# Design review: a nanobody against a Brachyspira DUF4241 protein

The surface this nanobody covered on its target, a DUF4241 domain-containing protein from Brachyspira, consisted mostly of loops rich in acidic side chains, beside strands bearing a proline and a tyrosine. All structures and binding effects described here were computed, and none was measured.

Target sequence: MDKDFKQQFDKVKHLLVPSFDLDKPFRDKKFNDTELDILDIGEVNLSSGKIIACDPLAYMYDDQVSPFIQTVKPNKYKVSLLIIKDEERISIAKISFSDKEPKRYELAVTGEEDLSEVEEGEFFGYPVDAGMGCFCDYDAAKKYFEYENKLEEESGGDFDNRYDDLFSDLLEDNAKKNPKYQSEYGDWLNWNVPESDSNIVLFTSGYGDGYYPSYFAYDENDNICALYTIFIDLNDEEDEDSDDE

Starting nanobody: QVQLVESGGGLVQTGDSLRLSCAASGRIILILSLGWFRQAPGKERELVAAILTFSDETYYADFAKGRFTISRDNAKNMLYLRMSSLKPEDTAVYYCAAGTRSKPITSPDDVKYWGQGTQVTVSS

Modelled complex:
Amino acid sequence: MDKDFKQQFDKVKHLLVPSFDLDKPFRDKKFNDTELDILDIGEVNLSSGKIIACDPLAYMYDDQVSPFIQTVKPNKYKVSLLIIKDEERISIAKISFSDKEPKRYELAVTGEEDLSEVEEGEFFGYPVDAGMGCFCDYDAAKKYFEYENKLEEESGGDFDNRYDDLFSDLLEDNAKKNPKYQSEYGDWLNWNVPESDSNIVLFTSGYGDGYYPSYFAYDENDNICALYTIFIDLNDEEDEDSDDE
Amino acid sequence: QVQLVESGGGLVQTGDSLRLSCAASGRIILILSLGWFRQAPGKERELVAAILTFSDETYYADFAKGRFTISRDNAKNMLYLRMSSLKPEDTAVYYCAAGTRSKPITSPDDVKYWGQGTQVTVSS
């Protein structure tokens, strides 16, 4: 199964590339007259090197998520957000694995994608139903599930959902501590799973709900140097991926 | 794996309305399009209606436009098909269907997971 997927992916991955150089707006802090800024939001501990990206509120469950098949050396890595200044919206979330410049991009995949009949410019990603994405290690997700089960047991059944019963207060508190580019409800959180070295880095998904791709960047030596999740395609005047209602 | 379970089929009269339901379970994060197909005896499966889960954009076969409505309830992982002004020609097995690509399932080749089907019979 994995060998068949990898062989298929190697055949079609040149069709599954981003529409623009994802690192360029981080260097220039501008793109097509859009003024941008970079917000550093700490590190993510990729203790296994297997990376989860998903909607942490609506989809991060043991029976729903899979890590990307691409892996990195276990370590802590910087996470940064690309902000559209006049809207104060997160357009791209980035993990930096090294200071090397990207030479090529590759779609981040879980190995579960249907690669039959892939067309140029197509992408796969993750759905967002609660307006947020995240980065975490595969093992961090497991630690979170253990923690959530403990919260549910201790509440005596009063735990309804992650946002209302856990993350809303944490997000609001972070917005008070770090008000730049955040609403009063909060737009990002770097959160340690209690009693562990595991953390989850959460962020709002641009304009909210949708379906969003992630891409690995490779340097001149063909080593992974960064990962990007794209919430707003800066090369698009808005109706590219959206379907008119 | 994704499982799809239909319900709500049955025998009705010409002109009646009927609502089909489909419960989705399993790896629902993989589902990017849901839809209904139908198969009359001796015929190929054909699209009735489809929806993209991430945008709620809908697609209908010509025979369904104006008479059938596809909808879903995200919280319950349910897909619905409301059928009105039913005709004997609508007699078929109706299948819930799911696709895992970011495009509508408008042909059987686009479908990754099928339900078992529910019979709808429309008498004269």
């Amino acid at each position: 199964m994995d060998k068949d997927f990898k062989q298929q992916f190697d055949k079609v991955k040149h069709l599954l590339v981003p529409s623009f150089d994802l690192d360029k707006p981080f260097r220039d802090k501008k793109f097509n007259d859009t003024e941008l800024d970079i917000l550093d939001i700490g590190e993510v501990n990729l203790s296994s090197g297997k990376i989860i990206a998903c909607d942490p509120l609506a989809y991060m469950y043991d029976d729903q998520v899979s890590p990307f098949i691409q892996t990195v050396k276990p370590n802590k890595y910087k996470v940064s957000l690309l902000i559209i200044k006049d809207e104060e919206r997160i357009s791209i979330a980035k993990i930096s694995f090294s200071d090397k410049e990207p030479k090529r991009y590759e779609l981040a995949v879980t190995g579960e994608e249907d690669l039959s009949e892939v067309e140029e410019g197509e992408f796969f990603g993750y759905p967002v139903d609660a307006g947020m994405g995240c980065f975490c290690d595969y093992d961090a997700a497991k630690k979170y599930f253990e923690y959530e089960n403990k919260l549910e047991e201790e509440s005596g059944g009063d735990f309804d959902n992650r946002y209302d019963d856990l993350f809303s207060d944490l997000l609001e508190d972070n917005a008070k501590k770090n008000p730049k580019y955040q609403s009063e409800y909060g737009d990002w959180l770097n959160w340690n799973v209690p009693e562990s070295d595991s953390n989850i880095v959460l962020f709002t998904s641009g304009y909210g709900d949708g379906y969003y791709p992630s891409y690995f960047a490779y340097d001149e030596n063909d080593n992974i140097c960064a990962l990007y999740t794209i919430f707003i395609d800066l090369n698009d005047e808005e109706d590219e991926d959206s379907d008119d209602e | 794996q994704v499982q799809l379970v239909e319900s709500g089929g049955g025998l009705v009269q010409t002109g009646d309305s009927l609502r089909l339901s489909c419960a989705a379970s399993g790896r629902i994060i993989l589902i990017l399009s849901l839809g209904w197909f139908r198969q009359a005896p001796g015929k190929e499966r054909e699209l009735v209606a489809a929806i993209l889960t991430f945008s709620d954009e809908t697609y209908y076969a010509d025979f369904a436009k104006g008479r059938f409505t596809i909808s879903r309830d995200n919280a319950k992982n349910m897909l619905y098909l409301r059928m009105s002004s039913l005709k004997p020609e609508d007699t078929a097995v109706y299948y819930c269907a799911a696709g895992t690509r970011s495009k509508p399932i408008t042909s059987p080749d686009d479908v990754k997971y099928w339900g078992q089907g529910t019979q709808v019979t429309v008498s004269s």

Residues are numbered sequentially along each chain, not by an antibody scheme. At the start, the binder's CDR1 loop lay against target Gln64, CDR2 met target Tyr211, and CDR3 faced the acidic stretch from target Asp114 to Glu122.

## Variant 1: S102P

S102P in CDR3 was a probable improvement in binding. The serine had rested against target Tyr211, and the proline kept that contact while also reaching target Phe124. Its nonpolar ring suits aromatic neighbours and restricts the backbone, so better packing or a steadier loop may explain the gain. The substitution was carried forward.

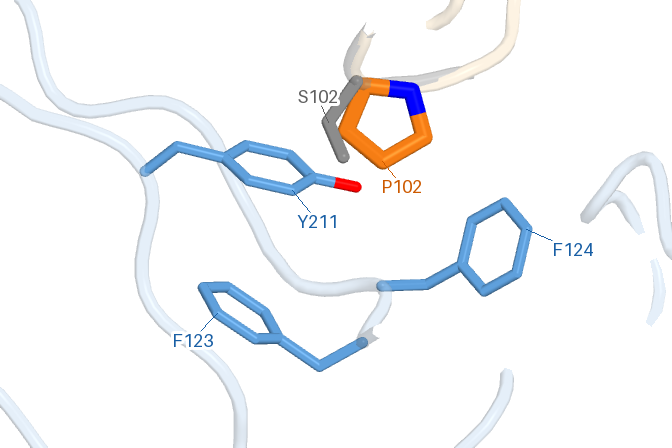
S102P beside target Phe123, Phe124 and Tyr211, with the old side chain in gray, the new one in orange and target residues in blue. Only one of the repeated predictions is pictured each time, with dashes for its possible hydrogen bonds; some don't hold up in repeat predictions, and the text doesn't count them.

## Variant 2: R27H + K103R

With R27H in CDR1 and K103R in CDR3, predicted affinity rose above that of the best design so far. Binder His27 still lay against target Gln64 and hydrogen-bonded to its backbone, but lacked the arginine's bond to the target Asp63 backbone and its salt bridge to Glu112. Binder Lys103 had only grazed target Glu117, whereas Arg103 bonded to that residue's backbone and formed salt bridges with Glu117, Glu119 and Glu122.

Elsewhere, binder Leu32, Asn74 and Thr100 gained contacts with target Phe124, Asp129 and Asp114, respectively, while binder Leu30 eased away from target Glu112 and binder Pro102 left target Tyr211. Arginine's ability to engage several carboxylates is a plausible source of the gain, but neither substitution was tested alone. Both were kept.

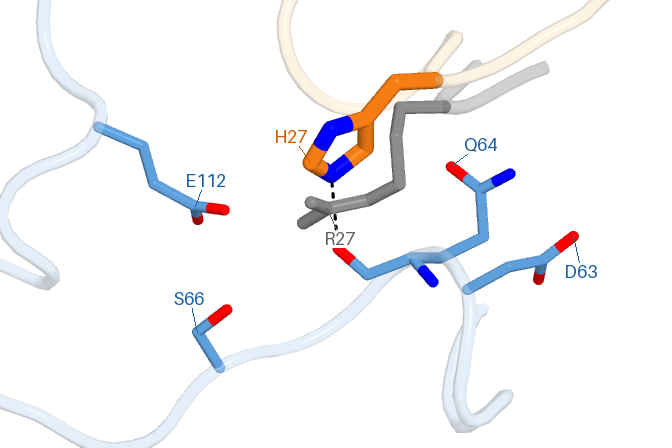
R27H beside target Asp63, Gln64, Ser66 and Glu112.

## Variant 3: F54Y

When F54Y was made in CDR2, predicted binding stayed put. Either ring leaned on target Tyr211, and the added hydroxyl found no hydrogen-bond partner on the target. Binder Arg101 gained contact with target Glu117 without evident benefit. The binder kept Phe54.

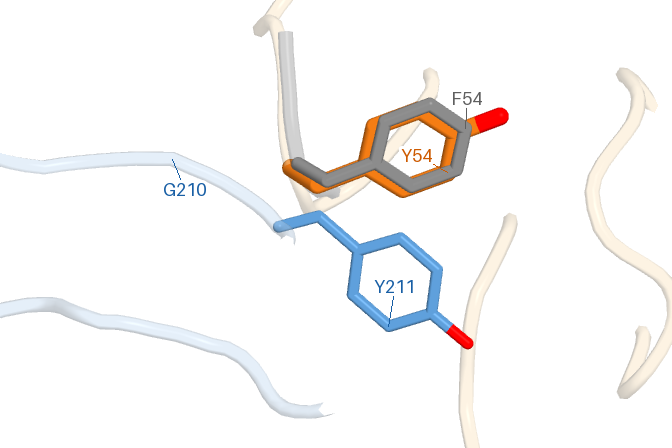
F54Y beside target Gly210 and Tyr211.

## Variant 4: I28T

I28T in CDR1 was a probable wash. Both residues hydrogen-bonded to target Gln64 through their own backbone, which may be why a smaller, more polar side chain mattered little. Binder Asn74 lost its contact with target Asp129 at no apparent cost. The substitution was not adopted.

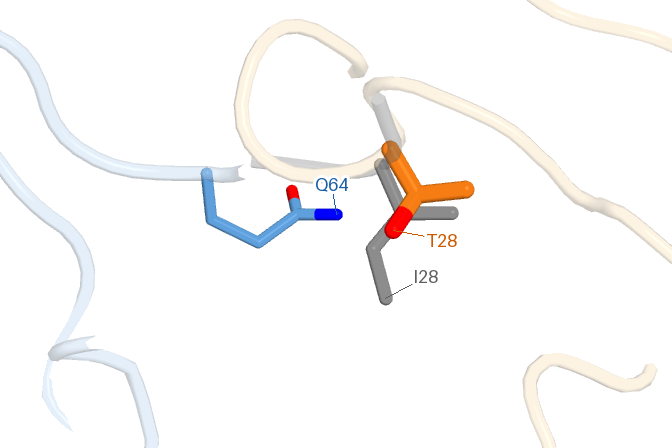
I28T beside target Gln64.

## Variant 5: I29V + F54D

Together, I29V in CDR1 and F54D in CDR2 lowered modelled affinity relative to the best design so far. Binder Val29 retained the isoleucine's contacts with target Tyr59, Gln64 and Pro127, and binder Asp54 still touched target Tyr211. Binder His27 and Leu30 even gained contacts with target Glu112, so the contacts alone do not explain the decline.

Valine may have filled its site less fully, or aspartate may have been a poor replacement for an aromatic ring on an acidic surface. The two effects could not be separated, and the pair was dropped.

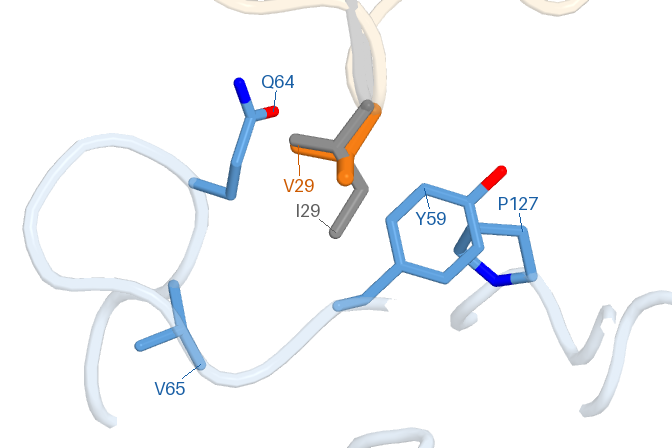
I29V among target Tyr59, Gln64, Val65 and Pro127.

## Variant 6: I28T + I29F

When I28T and I29F were combined in CDR1, computed binding went down sharply. Binder Ile29 had nestled among target Tyr59, Gln64 and Pro127, but Phe29 lay against Gln64 and Glu112 instead. The hydrogen bonds from binder positions 26 through 29 to target Gln64 all disappeared.

Since I28T alone had been neutral, the phenylalanine was the likelier cause, perhaps because its ring could not fit without displacing the loop. Neither substitution was kept.

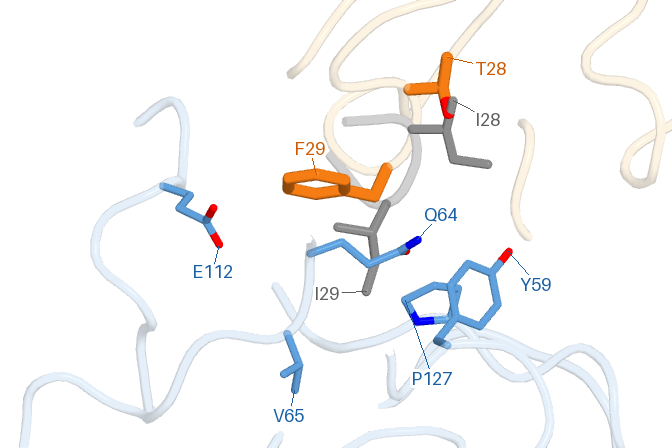
I28T + I29F with target Tyr59, Gln64, Val65, Glu112 and Pro127.

## Variant 7: G26S + L30I

G26S + L30I, both in CDR1, amounted to a probable impairment of binding. Binder Ser26 preserved the glycine's backbone bond to target Gln64, and binder Ile30 settled against target Glu112, which the leucine had only brushed. Binder His27 added hydrogen bonds to target Glu112 and the Asp63 backbone. These added contacts do not account for the decline, and this variant alone could not assign it to either substitution. Both were set aside.

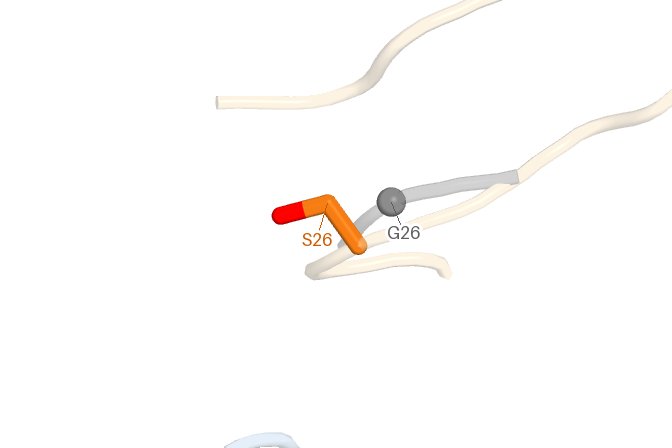
G26S, with no target residue near enough to be drawn.

## Variant 8: G26N

Relative to the best design so far, G26N greatly lowered predicted affinity. Binder Gly26 had bonded to target Gln64 through its backbone, whereas Asn26 made no lasting contact, and binder His27 and Ile28 also let go of Gln64. Glycine permits backbone shapes that other residues resist, and CDR1 may have depended on one, an inference consistent with the decline in the variant carrying serine here. Glycine stayed.

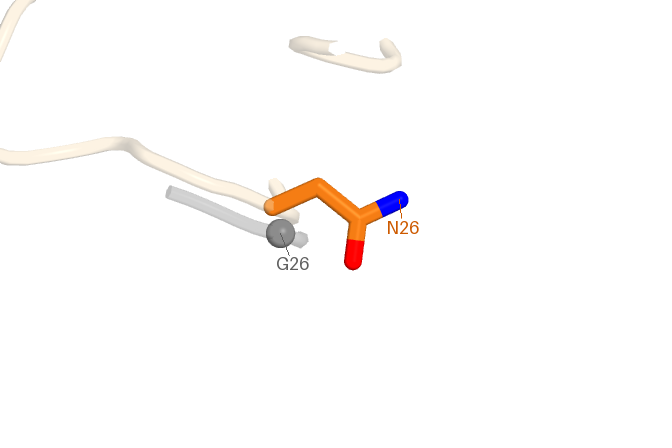
G26N, with no target residue within drawing distance.

## Variant 9: T100L

With T100L in CDR3, expected binding held level. The threonine's hydrogen bond to target Asp114 was lost, and the leucine only skimmed target Asp114 and Phe124. Binder Leu30 moved against target Glu112, while binder Asn74 left target Asp129. The hydrogen bond thus appeared either dispensable or readily offset. The binder retained Thr100.

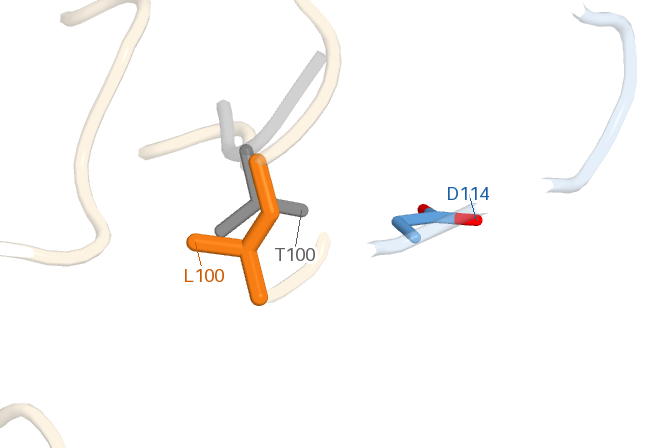
T100L beside target Asp114.

## Variant 10: L30R

L30R in CDR1 was a probable impairment, and a large one. The arginine lay against target Glu112, which the leucine had scarcely reached, but formed no salt bridge. Meanwhile, binder Leu32 lost target Phe124 and binder Pro102 lost target Glu122. A long, charged side chain here may have disturbed neighbouring packing, despite the nearby opposite charge. It was not carried forward.

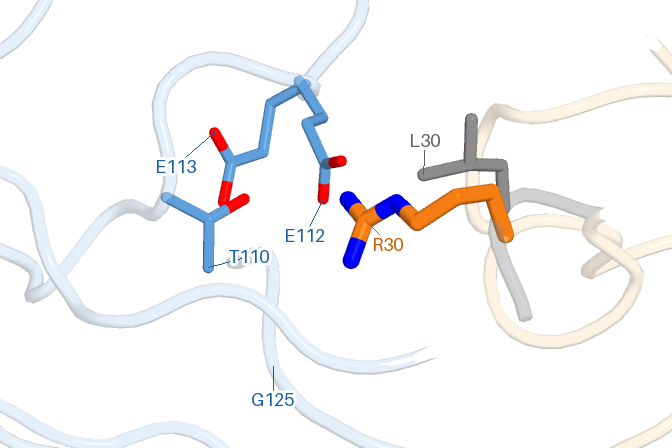
L30R with target Thr110, Glu112, Glu113 and Gly125.

## Variant 11: L30H

L30H left modelled affinity far below that of the best design so far. Unlike the leucine, the histidine hydrogen-bonded to target Glu112. Binder His27, however, traded its bond to the target Gln64 backbone for bonds to Asp63 and Glu112, and binder Leu32 and Asn74 lost target Phe124 and Asp129, respectively.

Both polar replacements thus cost the contact between binder Leu32 and target Phe124, suggesting that an aliphatic residue at position 30 helped to position CDR1. Leucine remained.

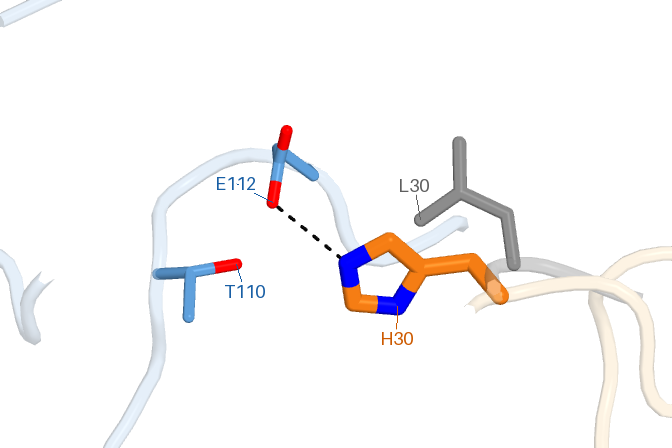
L30H beside target Thr110 and Glu112.

## Variant 12: S55G

When S55G was made in CDR2, predicted binding went up. Neither residue had a sustained contact with the target, and the only addition was binder Arg101 resting against target Glu117, so the contacts offer little explanation. Glycine may have eased the turn next to binder Phe54. This variant became the best design so far.

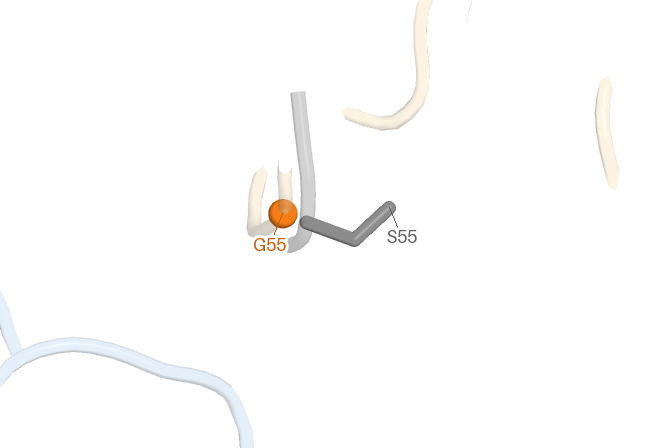
S55G, with no target residue close enough to appear.

## Variant 13: L30I

L30I on its own was a probable wash. Like the leucine, the isoleucine made only glancing contact with target Glu112. Binder His27 exchanged its bond to the target Gln64 backbone for bonds to Asp63 and Glu112, evidently without penalty.

The result fitted an aliphatic preference at this position. It also pointed to G26S as the likelier liability in the earlier pair, although that design had lacked S55G. The binder kept Leu30.

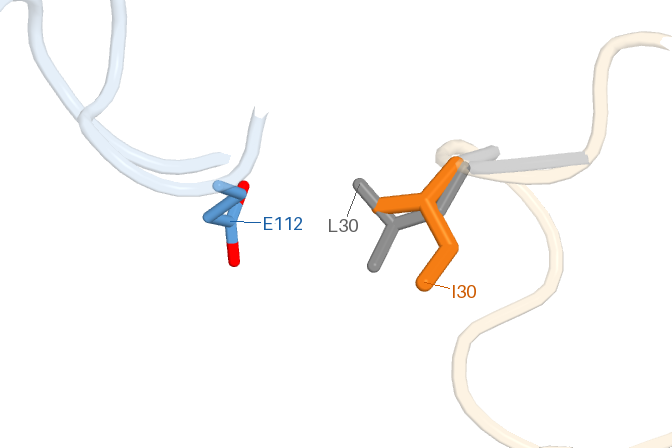
L30I beside target Glu112.

## Variant 14: P102G

Compared with the best design so far, P102G in CDR3 lowered computed affinity steeply. The proline had sat against target Glu122 and Phe124, whereas the glycine merely grazed target Tyr211. Binder Leu32 also lost target Phe124, and binder Thr100 lost target Asp114. New contacts, including a salt bridge from binder Arg101 to target Glu122, did not compensate.

Proline had now outperformed both serine and glycine, plausibly by supplying nonpolar surface and rigidity together, and it was retained.

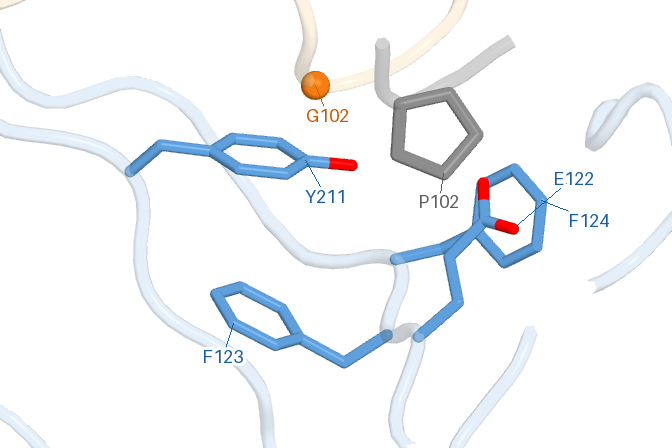
P102G with target Glu122, Phe123, Phe124 and Tyr211.

## Variant 15: R101N

When R101N was made in CDR3, expected binding went down. The arginine had formed salt bridges with target Asp114 and Glu117 and hydrogen bonds with Ser116. The asparagine simply rested on target Asp114, against which binder Thr100 no longer packed. A short, neutral side chain presumably lacked the reach and charge this acidic loop called for. Arginine stayed.

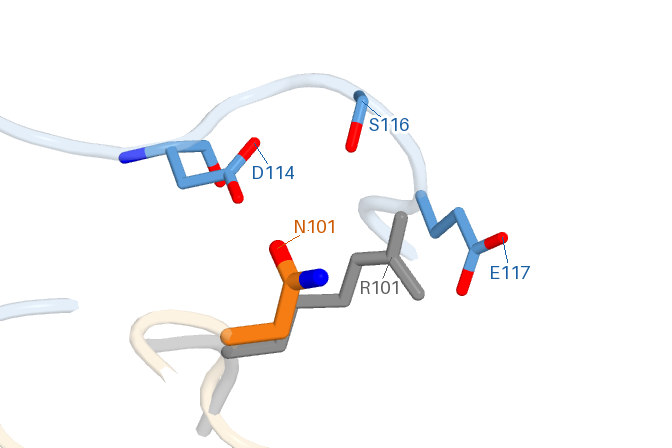
R101N beside target Asp114, Ser116 and Glu117.

## Variant 16: F54L

F54L in CDR2 was a probable impairment. The leucine still touched target Tyr211, as the phenylalanine had, though binder Thr100 lost its packing against target Asp114. Because tyrosine had been tolerated here while variants carrying leucine or aspartate declined, an aromatic ring seemed the better partner for target Tyr211. The substitution was dropped.

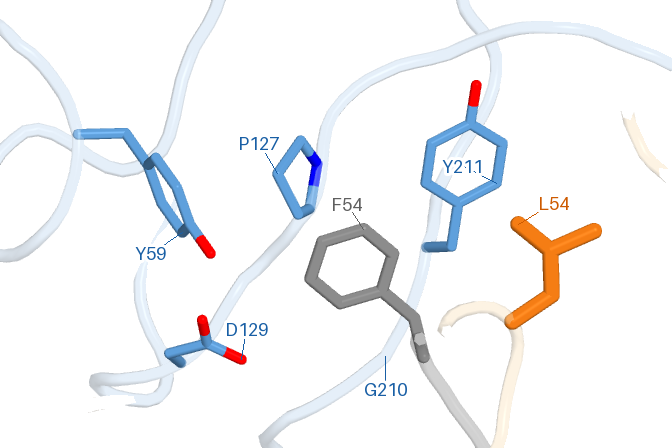
F54L with target Tyr59, Pro127, Asp129, Gly210 and Tyr211.

## The resulting design: R27H + S55G + S102P + K103R

The best design overall was variant 12, which carried these four substitutions. It was predicted to bind far better than the starting nanobody, and its interface was modelled with confidence.

Final sequence: QVQLVESGGGLVQTGDSLRLSCAASGHIILILSLGWFRQAPGKERELVAAILTFGDETYYADFAKGRFTISRDNAKNMLYLRMSSLKPEDTAVYYCAAGTRPRPITSPDDVKYWGQGTQVTVSS

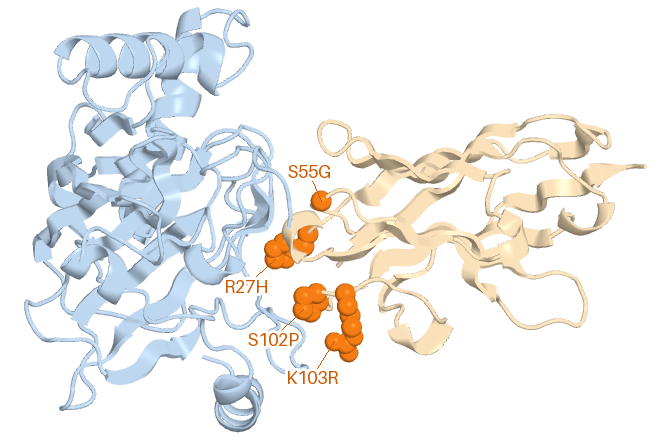
The whole final complex, with the target in pale blue, the binder in pale orange and the side chains that differ from the start as orange spheres.

## What this target wants from a binder

In CDR1, the predictions favor backbone hydrogen bonds around target Gln64, with glycine at binder position 26 and isoleucine at 29 fitting against target Tyr59 and Pro127. Binder position 30 did best as leucine or isoleucine despite little direct contact, while binder Leu32 covered target Phe124 and Tyr211. In CDR2, they favor an aromatic ring at 54 against target Tyr211, followed by glycine at 55.

In CDR3, they favor proline at 102 against target Phe124, flanked by arginines at 101 and 103 that reach target Asp114, Glu117 and Glu122, although binder Arg103 was only assessed together with His27. Binder positions 28 and 100 each tolerated the one alternative tried.

The predictions argue against adding a side chain at binder position 26, a bulky ring at 29, polar or charged residues at 30, and giving up the ring at 54, the arginine at 101 or the proline at 102. Extra contacts with target Glu112 appeared repeatedly but never accompanied a predicted gain.